# Changes to an antibody Fv against a DUF503 domain-containing protein

The target is a DUF503 domain-containing protein from Spirochaetota.

Target sequence: MFIIIGYVKFFIEEASSLKDRRNIVKSVLRSLKNRFNISLVEWEDGEDFHYGKIGISAICNGRSSVNSLKEKIINFIDSYYPGRICDYSFQIEDIGDFDR

Starting Fv, numbered sequentially along each chain: VH: EVQLQESGPSLVKPSQTLSLTCSVTGDFEDDDAWSWIRKFPGNKLEYMGYIRFDDITFYHPSLKSRISITRDTSKNQYYLQLNSVTTEDTATYYCARNGQNYWGQGTSVTVSS VL: DIVLTQSPATLSVTPGDSVSLSCRASQSKNIFIHWYQQKSHESPRLLIKYTTLLISGIPSRFSGSGSGTDFTLSINSVETEDFGMYFCQQTGHYPFTFGGGTKLEIK

Structure prediction before any mutation:
Amino acid sequence: MFIIIGYVKFFIEEASSLKDRRNIVKSVLRSLKNRFNISLVEWEDGEDFHYGKIGISAICNGRSSVNSLKEKIINFIDSYYPGRICDYSFQIEDIGDFDR
Amino acid sequence: EVQLQESGPSLVKPSQTLSLTCSVTGDFEDDDAWSWIRKFPGNKLEYMGYIRFDDITFYHPSLKSRISITRDTSKNQYYLQLNSVTTEDTATYYCARNGQNYWGQGTSVTVSS
Amino acid sequence: DIVLTQSPATLSVTPGDSVSLSCRASQSKNIFIHWYQQKSHESPRLLIKYTTLLISGIPSRFSGSGSGTDFTLSINSVETEDFGMYFCQQTGHYPFTFGGGTKLEIK
């Protein structure tokens, strides 16, 4: 059983204020939550309103499932904001077998 | 898996409208974005534009006055329309699932009298 | 428009060599670089997106690096299947633009 923890940062060229950025990022979070069984937070990191950042975590049954989920999340954000992901990082932890 | 196939005329006369269709088959997502890219003679690539799942489009500014990208979700088809073509529009045209390795084979279009 | 300058135009190598292909942007702010391969009679193939993100199914001998105006695609130990054209693309600014390409050919 694996856990994935990470973030994605993307450029929001149409944002014109911190409030505008927050509203746009919240819309992306709602769409991700509707699409994927994952935990999400808005990561308010800095005052540049053209950059949105989201934190992500999930539990998966296998390492291939973790890599697939990571790719799907990236591809989903890329479908919403094509070519605008400027940074991301994911950490994968093997949390072992819980049936001991 | 996703497969894409471009179709349309291989020859178009100057001042006419170029119309291309991208037919998509296989397992794809409702919320993907779909792009049109062209390759000119001499290996120059141009990103023409995309359509998002919610019909929001982006067009290359030099094409904005004459390009249209649309879709028909009931047919799984994506359309490129380029008005008032000139010989400079002679290229191989590709459709692609944006940001992923799903491309059509490309269709060669010559604009000539 | 952002101009991407790729160098060299042609790179002749022997299989087993390690190579670096250069892409230089006309400005440094908000530049997001992607790398494509195109072999003869094939569609383009995305290798790297967002400067360093290796695409699923692409061999690990490919890697991307760079910042500012200078970006590099590296191929560690070139294989015969790697010969072809390589293009960089930026998506930091509209319109999205491609470099002129580098031809990787057998020596």
């Amino acid at each position: 059983m694996f856990i994935i923890i990470g973030y994605v940062k993307f450029f929001i060229e149409e944002a014109s204020s911190l409030k505008d950025r927050r509203n746009i990022v919240k819309s992306v979070l709602r769409s991700l939550k509707n699409r994927f069984n994952i935990s999400l937070v808005e990561w308010e990191d800095g005052e540049d309103f053209h950059y949105g950042k989201i934190g992500i975590s999930a539990i998966c049954n296998g390492r291939s499932s973790v890599n697939s989920l990571k790719e799907k999340i990236i591809n989903f954000i890329d479908s919403y904001y094509p070519g605008r992901i400027c940074d991301y990082s994911f950490q994968i932890e093997d949390i072992g077998d819980f049936d001991r | 898996e996703v497969q894409l196939q471009e179709s349309g005329p291989s020859l178009v006369k100057p001042s006419q409208t170029l119309s291309l269709t991208c037919s998509v088959t296989g397992d794809f997502e409702d919320d993907d974005a779909w792009s049109w890219i062209r390759k000119f003679p001499g290996n120059k690539l141009e990103y023409m534009g995309y359509i998002r799942f919610d019909d929001i489009t982006f067009y290359h500014p030099s094409l904005k006055s004459r390009i249209s990208i649309t879709r028909d979700t009931s047919k799984n088809q994506y359309y490129l329309q380029l008005n008032s073509v000139t010989t400079e529009d002679t290229a191989t045209y590709y459709c692609a699932r944006n940001g992923q390795n799903y491309w059509g084979q490309g269709t060669s279009v010559t604009v000539s009298s | 428009d952002i101009v991407l300058t790729q160098s060299p135009a042609t790179l002749s190598v022997t299989p087993g060599d390690s190579v670096s292909l250069s892409c230089r942007a006309s400005q440094s702010k908000n530049i997001f670089i992607h790398w494509y391969q195109q072999k003869s009679h094939e569609s383009p193939r995305l290798l790297i997106k967002y400067t360093t993100l290796l695409i699923s199914g692409i061999p690990s001998r490919f890697s991307g690096s760079g910042s500012g105006t200078d970006f590099t695609l590296s191929i560690n130990s070139v294989e015969t299947e790697d010969f072809g054209m390589y293009f960089c693309q930026q998506t930091g600014h509209y319109p999205f633009t491609f470099g002129g390409g580098t031809k990787l050919e057998i020596k």

All structures and outcomes described here are predicted, and none has been measured.

(1) VL I55L changes a CDR-L2 isoleucine that has no consistent contact with the target. The mutant ranks higher than the starting Fv and becomes the baseline. The leucine only grazes target E71, but neighboring VL S56 gains a hydrogen bond to that helical glutamate. Moving the side-chain branch away from the backbone may help the loop settle against the helix.

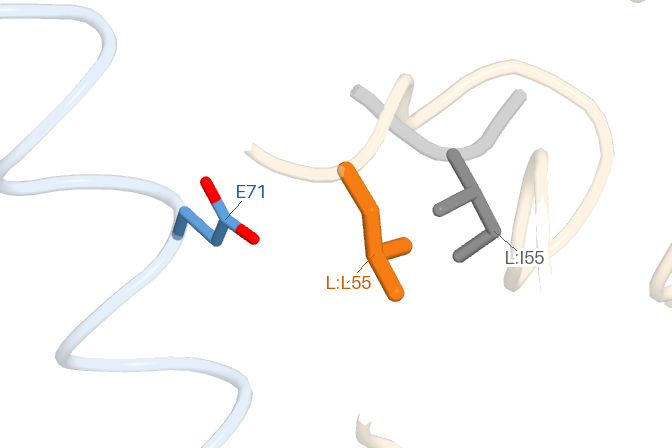
VL I55L beside target E71, with the old side chain in gray, the new one in orange and the target in blue. Only one of the repeated predictions is pictured each time, with dashes for its possible hydrogen bonds; the description keeps to bonds found in a majority of the models.

(2) In VH R52F/Q100W, the CDR-H2 arginine being replaced lies against target Y80 and hydrogen-bonds to its backbone, while the CDR-H3 glutamine touches target N75. The pair is computed to be strongly unfavorable and is dropped. No reliable bound arrangement emerges. Phenylalanine cannot supply the arginine's hydrogen bond and tryptophan may be too bulky, but neither change can be blamed individually.

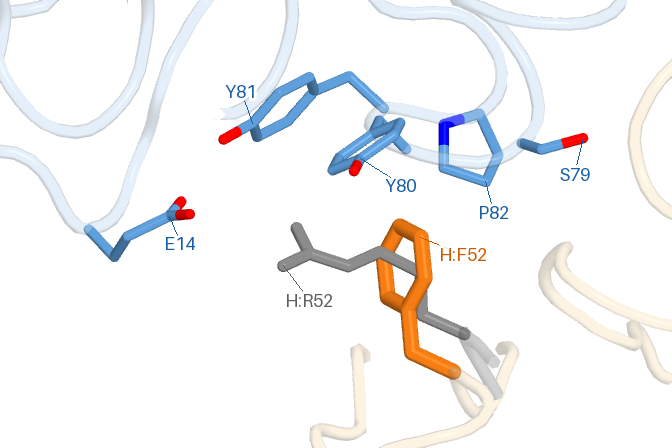
VH R52F, superimposed on the baseline pose, with target E14, S79, Y80, Y81 and P82.

(3) VH A33V enlarges a CDR-H1 alanine that rests on target S79. The rank is essentially unchanged, and alanine stays. Valine reaches target P82 as well as S79, and the VL L53 backbone gains a hydrogen bond to target Y88. There appears to be room for a larger residue, with little reward for filling it.

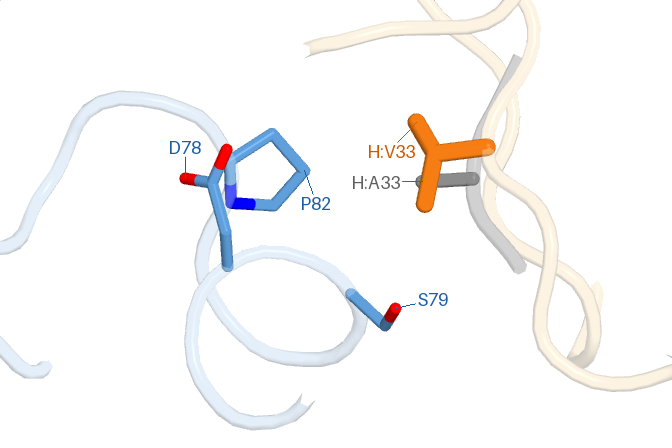
VH A33V with target D78, S79 and P82.

(4) VL F32Q replaces a CDR-L1 phenylalanine lying against target I85 and C86, at the start of a strand. This change is computed to be favorable and is carried forward. Glutamine still contacts target C86 and now hydrogen-bonds to its backbone, although VH Q100 loses its packing against target N75. An available backbone group probably makes this spot better suited to an amide than to an aromatic ring.

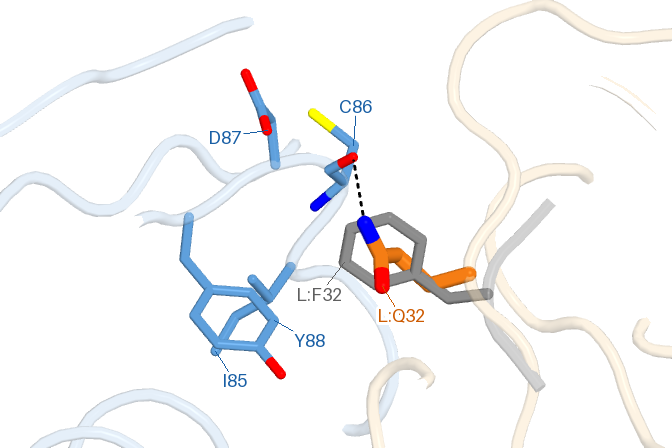
VL F32Q with target I85, C86, D87 and Y88.

(5) VL I31V shortens a CDR-L1 residue that makes no lasting target contact. The mutant ranks level with the baseline and is not adopted. Valine does not engage the target either, which likely explains the indifference.

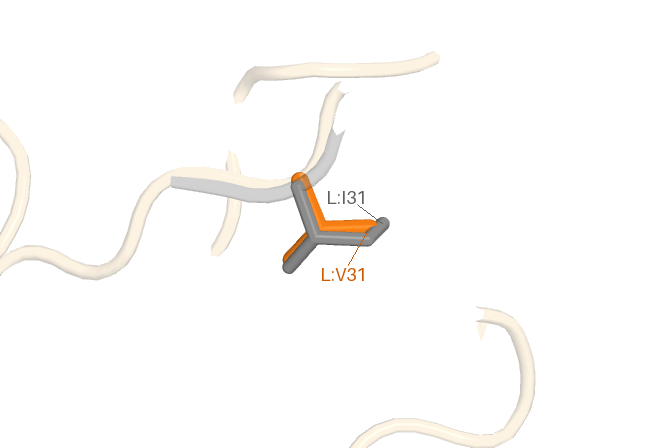
VL I31V, with no target residue near enough to draw.

(6) VL Y50I changes a CDR-L2 tyrosine that contacts target I74, D78, G83, I85 and Y88. It hydrogen-bonds to target D78, to the backbone of G83 and R84 and, through its own backbone, to Y88. The mutant ranks lower, so tyrosine is retained. Isoleucine keeps only the packing against target I85 and Y88, while VH Q100 regains target N75. A shorter, nonpolar side chain presumably cannot bridge the target's helix and adjoining loop.

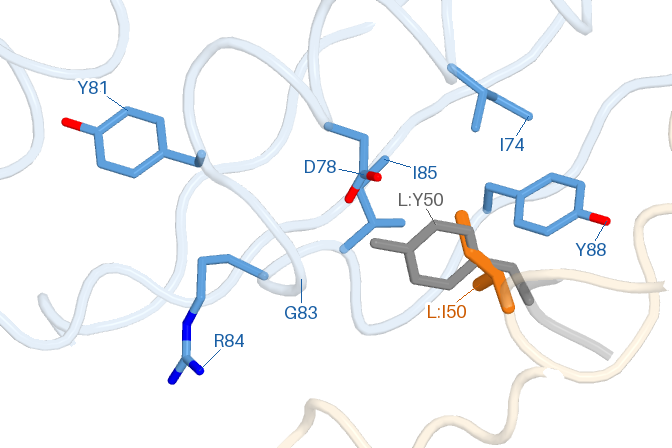
VL Y50I with target I74, D78, Y81, G83, R84, I85 and Y88.

(7) VH R52K is combined with VL N30E/T52I. In the baseline, VH R52 contacts target Y80 and bonds to its backbone, VL N30 in CDR-L1 hydrogen-bonds to target Y51 and touches C86, and VL T52 in CDR-L2 hydrogen-bonds to target Y88. The combination ranks higher and becomes the baseline. Lysine preserves the arginine's contacts and adds target P82. Glutamate forms a salt bridge with target K9, though it sits near the like charge of D87. Isoleucine leans on target Y88, and VH F58 meets target R84. Added packing or the new charge pair could be responsible, but the contributions are not separated.

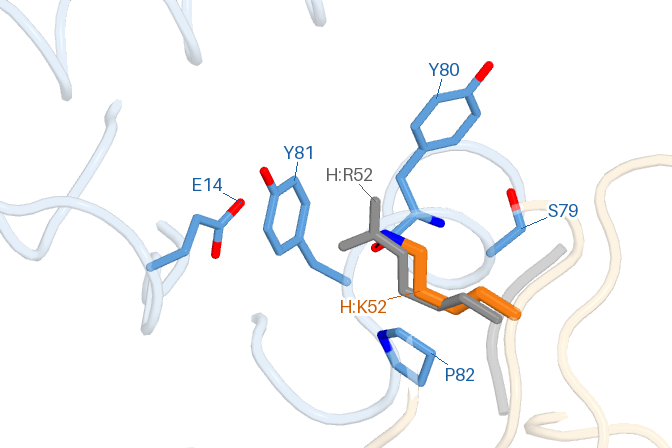
VH R52K with target E14, S79, Y80, Y81 and P82.

(8) VL I31V/I52K alters a CDR-L1 isoleucine that just brushes target C86 and the CDR-L2 isoleucine resting on target Y88. The result is computed to be favorable, and both changes are kept. Valine has no stable contact, and lysine still lies against target Y88. VL Y50 gains a bond to the target R84 backbone, VL L53 reaches target K70, and VL Q32 loses contact with target Y88. VL E30 trades its salt bridge with target K9 for packing against Y51. Since VL I31V was neutral on an earlier baseline, lysine is the likelier contributor, perhaps because it can cover the ring while leaving its charge in solvent.

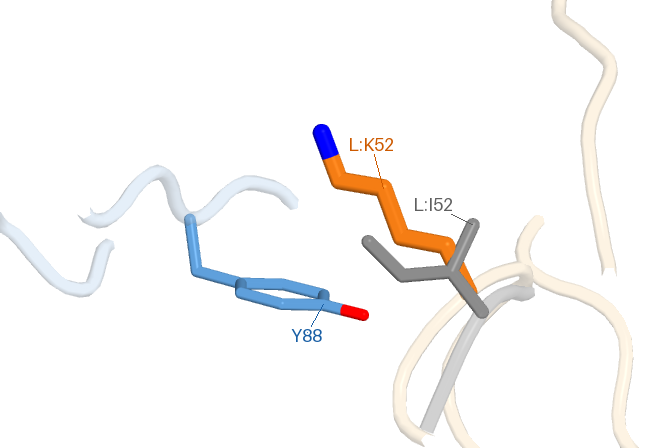
VL I52K beside target Y88.

(9) VL Y94D puts an acid in place of a CDR-L3 tyrosine that lies along target R84. The rank hardly moves, and the baseline stands. Aspartate forms a salt bridge with target R84 but also approaches E13, so attraction and repulsion may cancel. VL F96 picks up target R84, while VL E30 leaves target Y51 and VL G92 loses its backbone bond with target G83.

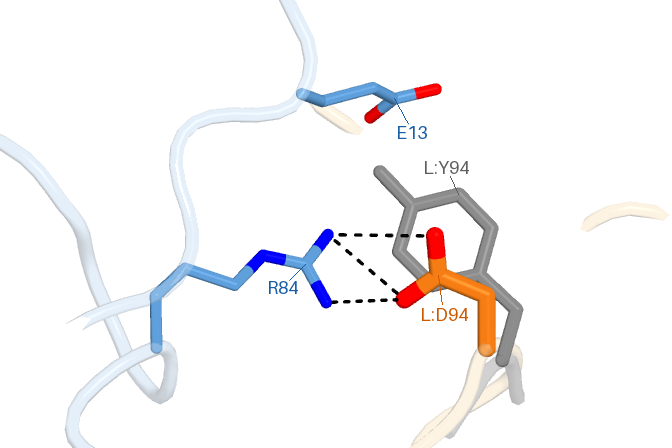
VL Y94D with target E13 and R84.

(10) VL F96W enlarges the CDR-L3 ring that sits against target G83. The change is computed to be neutral and is not kept. Tryptophan extends the contact to target P82, but the backbone bond between VL G92 and target G83 disappears, possibly offsetting the extra packing.

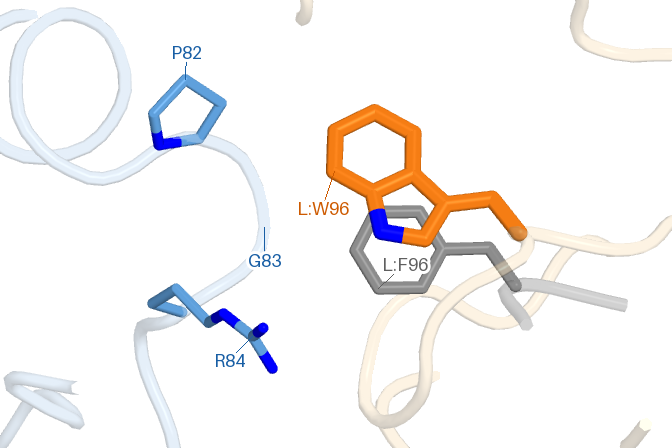
VL F96W with target P82, G83 and R84.

(11) VH D31I/F58R removes a CDR-H1 aspartate that forms a salt bridge with target R35 and bonds through its backbone to target S79. The CDR-H2 phenylalanine has no persistent contact in this baseline. The mutant ranks about the same, and neither change is adopted. Isoleucine lies against target F76, S79 and Y80, and arginine pairs with target E13, while VL Y94 loses target R84. VH D30 takes over the salt bridge to target R35, which may cushion the aspartate's removal.

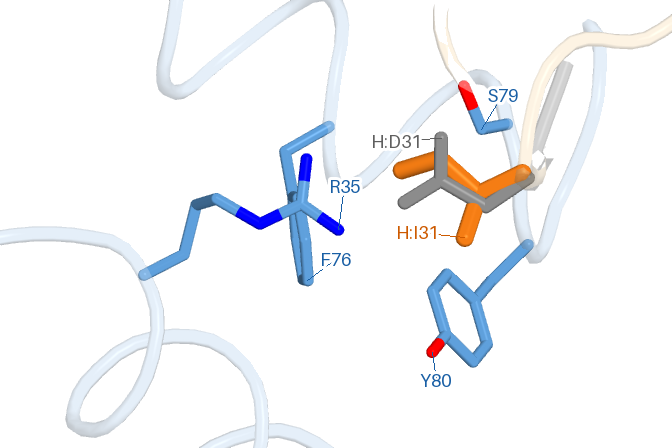
VH D31I with target R35, F76, S79 and Y80.

(12) VH Q100H accompanies VL K49S/Y50V. VH Q100 only skims target N75, whereas the framework residue VL K49 hydrogen-bonds to it and forms a salt bridge with target D78. VL Y50 bonds to target D78, G83, R84 and Y88 amid broad packing. This mutant ranks far lower and is discarded. Histidine finds no stable contact, serine scarcely reaches target N75 and Y88, and valine touches only target I85 and Y88. Some contacts appear elsewhere, but VH D31 and VH K52 lose their hydrogen bonds to target S79 and Y80, respectively. Stripping target D78 of its partners is a plausible cause, although no change is isolated here.

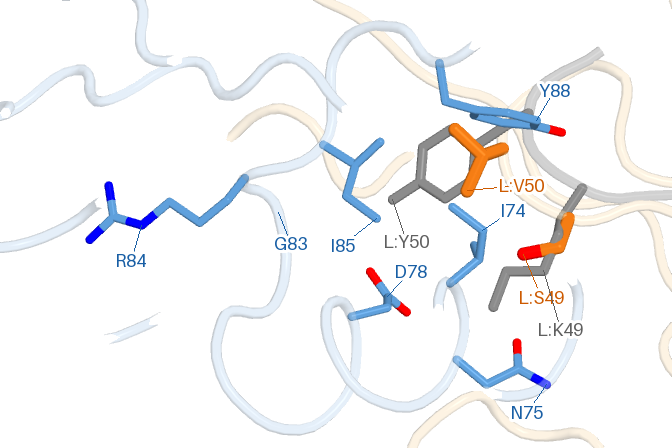
VL K49S/Y50V with target I74, N75, D78, G83, R84, I85 and Y88.

(13) VH F58R is now made alone, at the CDR-H2 phenylalanine that lacks a regular target partner. Its effect is computed to be neutral, leaving the baseline in place. Arginine again pairs with target E13 but lies near the like charge of R84. The VL G92 bond to target G83 and the VL Y94 contact with target R84 are lost. As in mutant 9, a charge here seems to meet both attraction and repulsion.

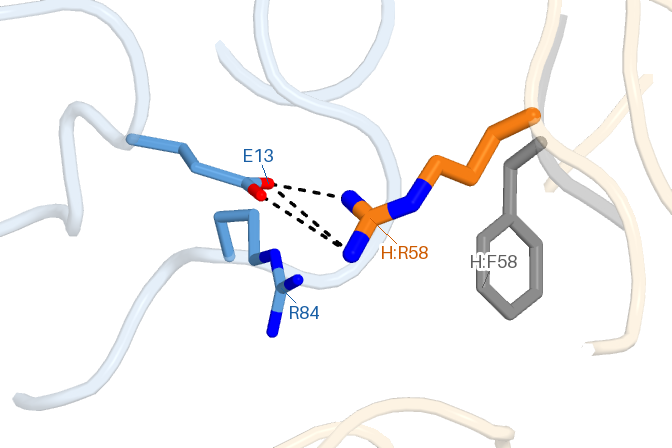
VH F58R with target E13 and R84.

(14) VH D31I by itself replaces the aspartate that engages target R35 and S79. It ranks lower and is not retained. Isoleucine contacts target F76 and S79, but no substitute contact with R35 appears. VH F58 gains target R84 and VL E30 switches from target Y51 to K9, while VL L53 and VL L55 lose target K70 and E71, respectively. Comparison with mutant 11 suggests that the cost comes from leaving target R35 without a replacement partner.

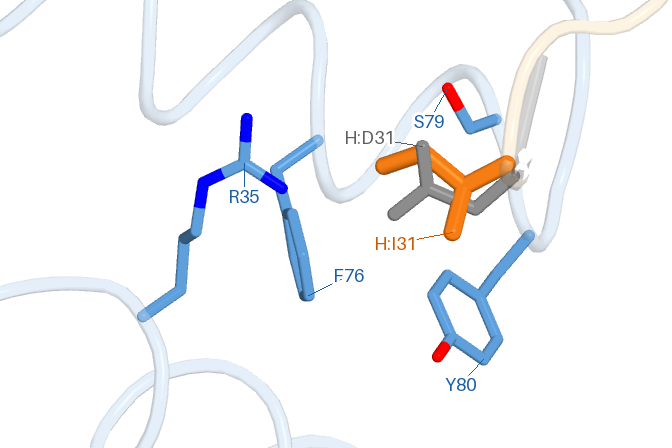
VH D31I as a single change, with target R35, F76, S79 and Y80.

(15) VL Q32W/L53E/F96T alters each light-chain CDR. The glutamine bonds to the target C86 backbone, the leucine lies across target K70, E71 and I74 with a backbone bond to Y88, and the phenylalanine covers target G83. The combination is computed to be strongly unfavorable and is rejected. The complex cannot be modelled with confidence, so contacts offer no explanation. Loss of the amide, an acid near target E71 and reduced packing at target G83 are all possible causes.

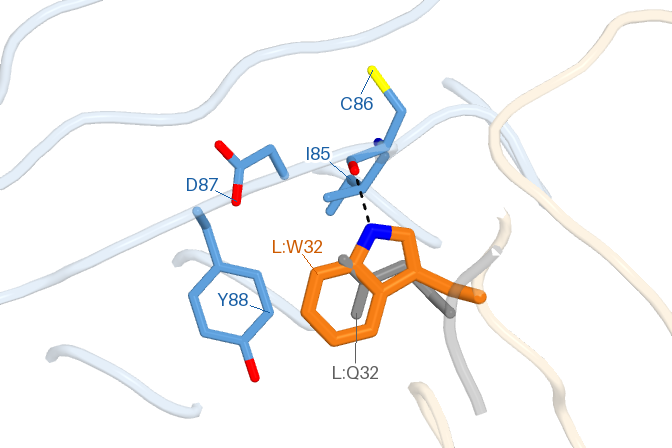
VL Q32W with target I85, C86, D87 and Y88.

(16) VH N101P is joined with VL H93K/F96W. The CDR-H3 asparagine has no sustained contact, while in CDR-L3 the histidine grazes target R84 and the phenylalanine meets target G83. The mutant ranks on a par with the baseline, which is kept. Neither proline nor lysine engages the target, and VL E30 gains target C86. Tryptophan adds target P82 as the VL G92 bond to target G83 is lost, apparently the same even trade as in mutant 10.

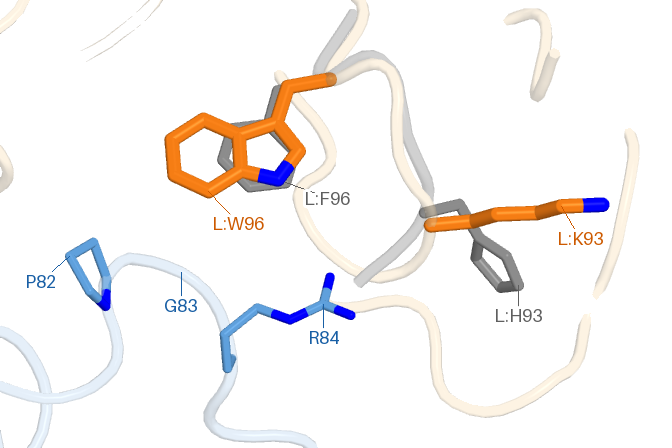
VL H93K/F96W with target P82, G83 and R84.

(17) VH D31I is paired with VL F96W, replacing the aspartate at target R35 and S79 and the phenylalanine at target G83. No appreciable shift in rank follows, and neither change is carried forward. Isoleucine now lies against target R35 as well as F76 and S79. Tryptophan covers target P82 and G83, VL G92 again loses its backbone bond, and VH Q100 gains target N75. The added packing, including that on target R35, may make up for the penalty seen in mutant 14.

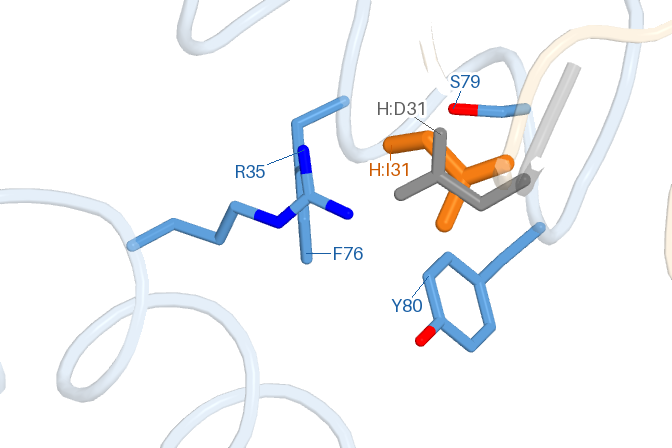
VH D31I in the double mutant, with target R35, F76, S79 and Y80.

The best design overall is mutant 8, which carries VH R52K and VL N30E/I31V/F32Q/T52K/I55L. It ranks far higher than the starting Fv, and its interface is predicted with confidence.

Final Fv: VH: EVQLQESGPSLVKPSQTLSLTCSVTGDFEDDDAWSWIRKFPGNKLEYMGYIKFDDITFYHPSLKSRISITRDTSKNQYYLQLNSVTTEDTATYYCARNGQNYWGQGTSVTVSS VL: DIVLTQSPATLSVTPGDSVSLSCRASQSKEVQIHWYQQKSHESPRLLIKYTKLLLSGIPSRFSGSGSGTDFTLSINSVETEDFGMYFCQQTGHYPFTFGGGTKLEIK

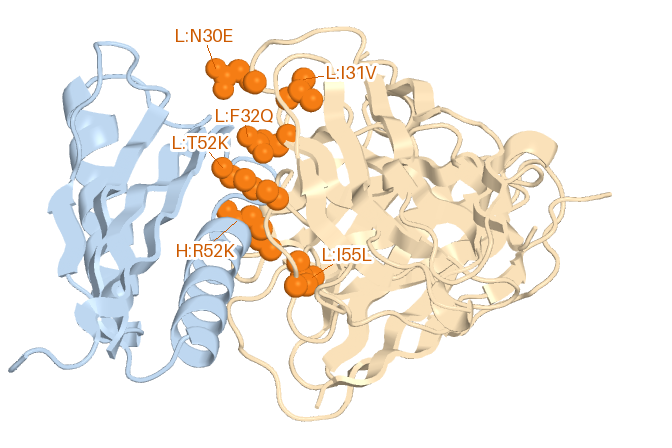
The final complex, with the target in pale blue, the Fv in pale orange and side chains that differ from the start as orange spheres.

The predictions favor a binder that follows the target's helix from K70 to Y80, the loop through G83 and the strand from C86 to Y88, hydrogen-bonding to exposed backbone along the way. At the center they favor tyrosine at VL 50, joined at target D78 by lysine at VL 49. Glutamine is preferred to phenylalanine at VL 32, where it bonds to the target C86 backbone. Leucines at VL 53 and 55 cover the helix, with VL S56 bonding to target E71, and CDR-L3 rests on target G83 and R84. Lysine suits VH 52 at target Y80 and VL 52 at target Y88, although both arrive alongside other changes. Target R35 appears to need a partner, which aspartate at VH 31 supplies.

The predictions disfavor small aliphatic residues at VL 50 and uncompensated loss of the salt bridge to target R35. The combinations that put aromatic rings at VH 52 and 100, or tryptophan at VL 32 with an acid at VL 53 and threonine at VL 96, are also best avoided. New charges beside target E13 and R84, and extra bulk at VH 33 or VL 96, bring no computed gain.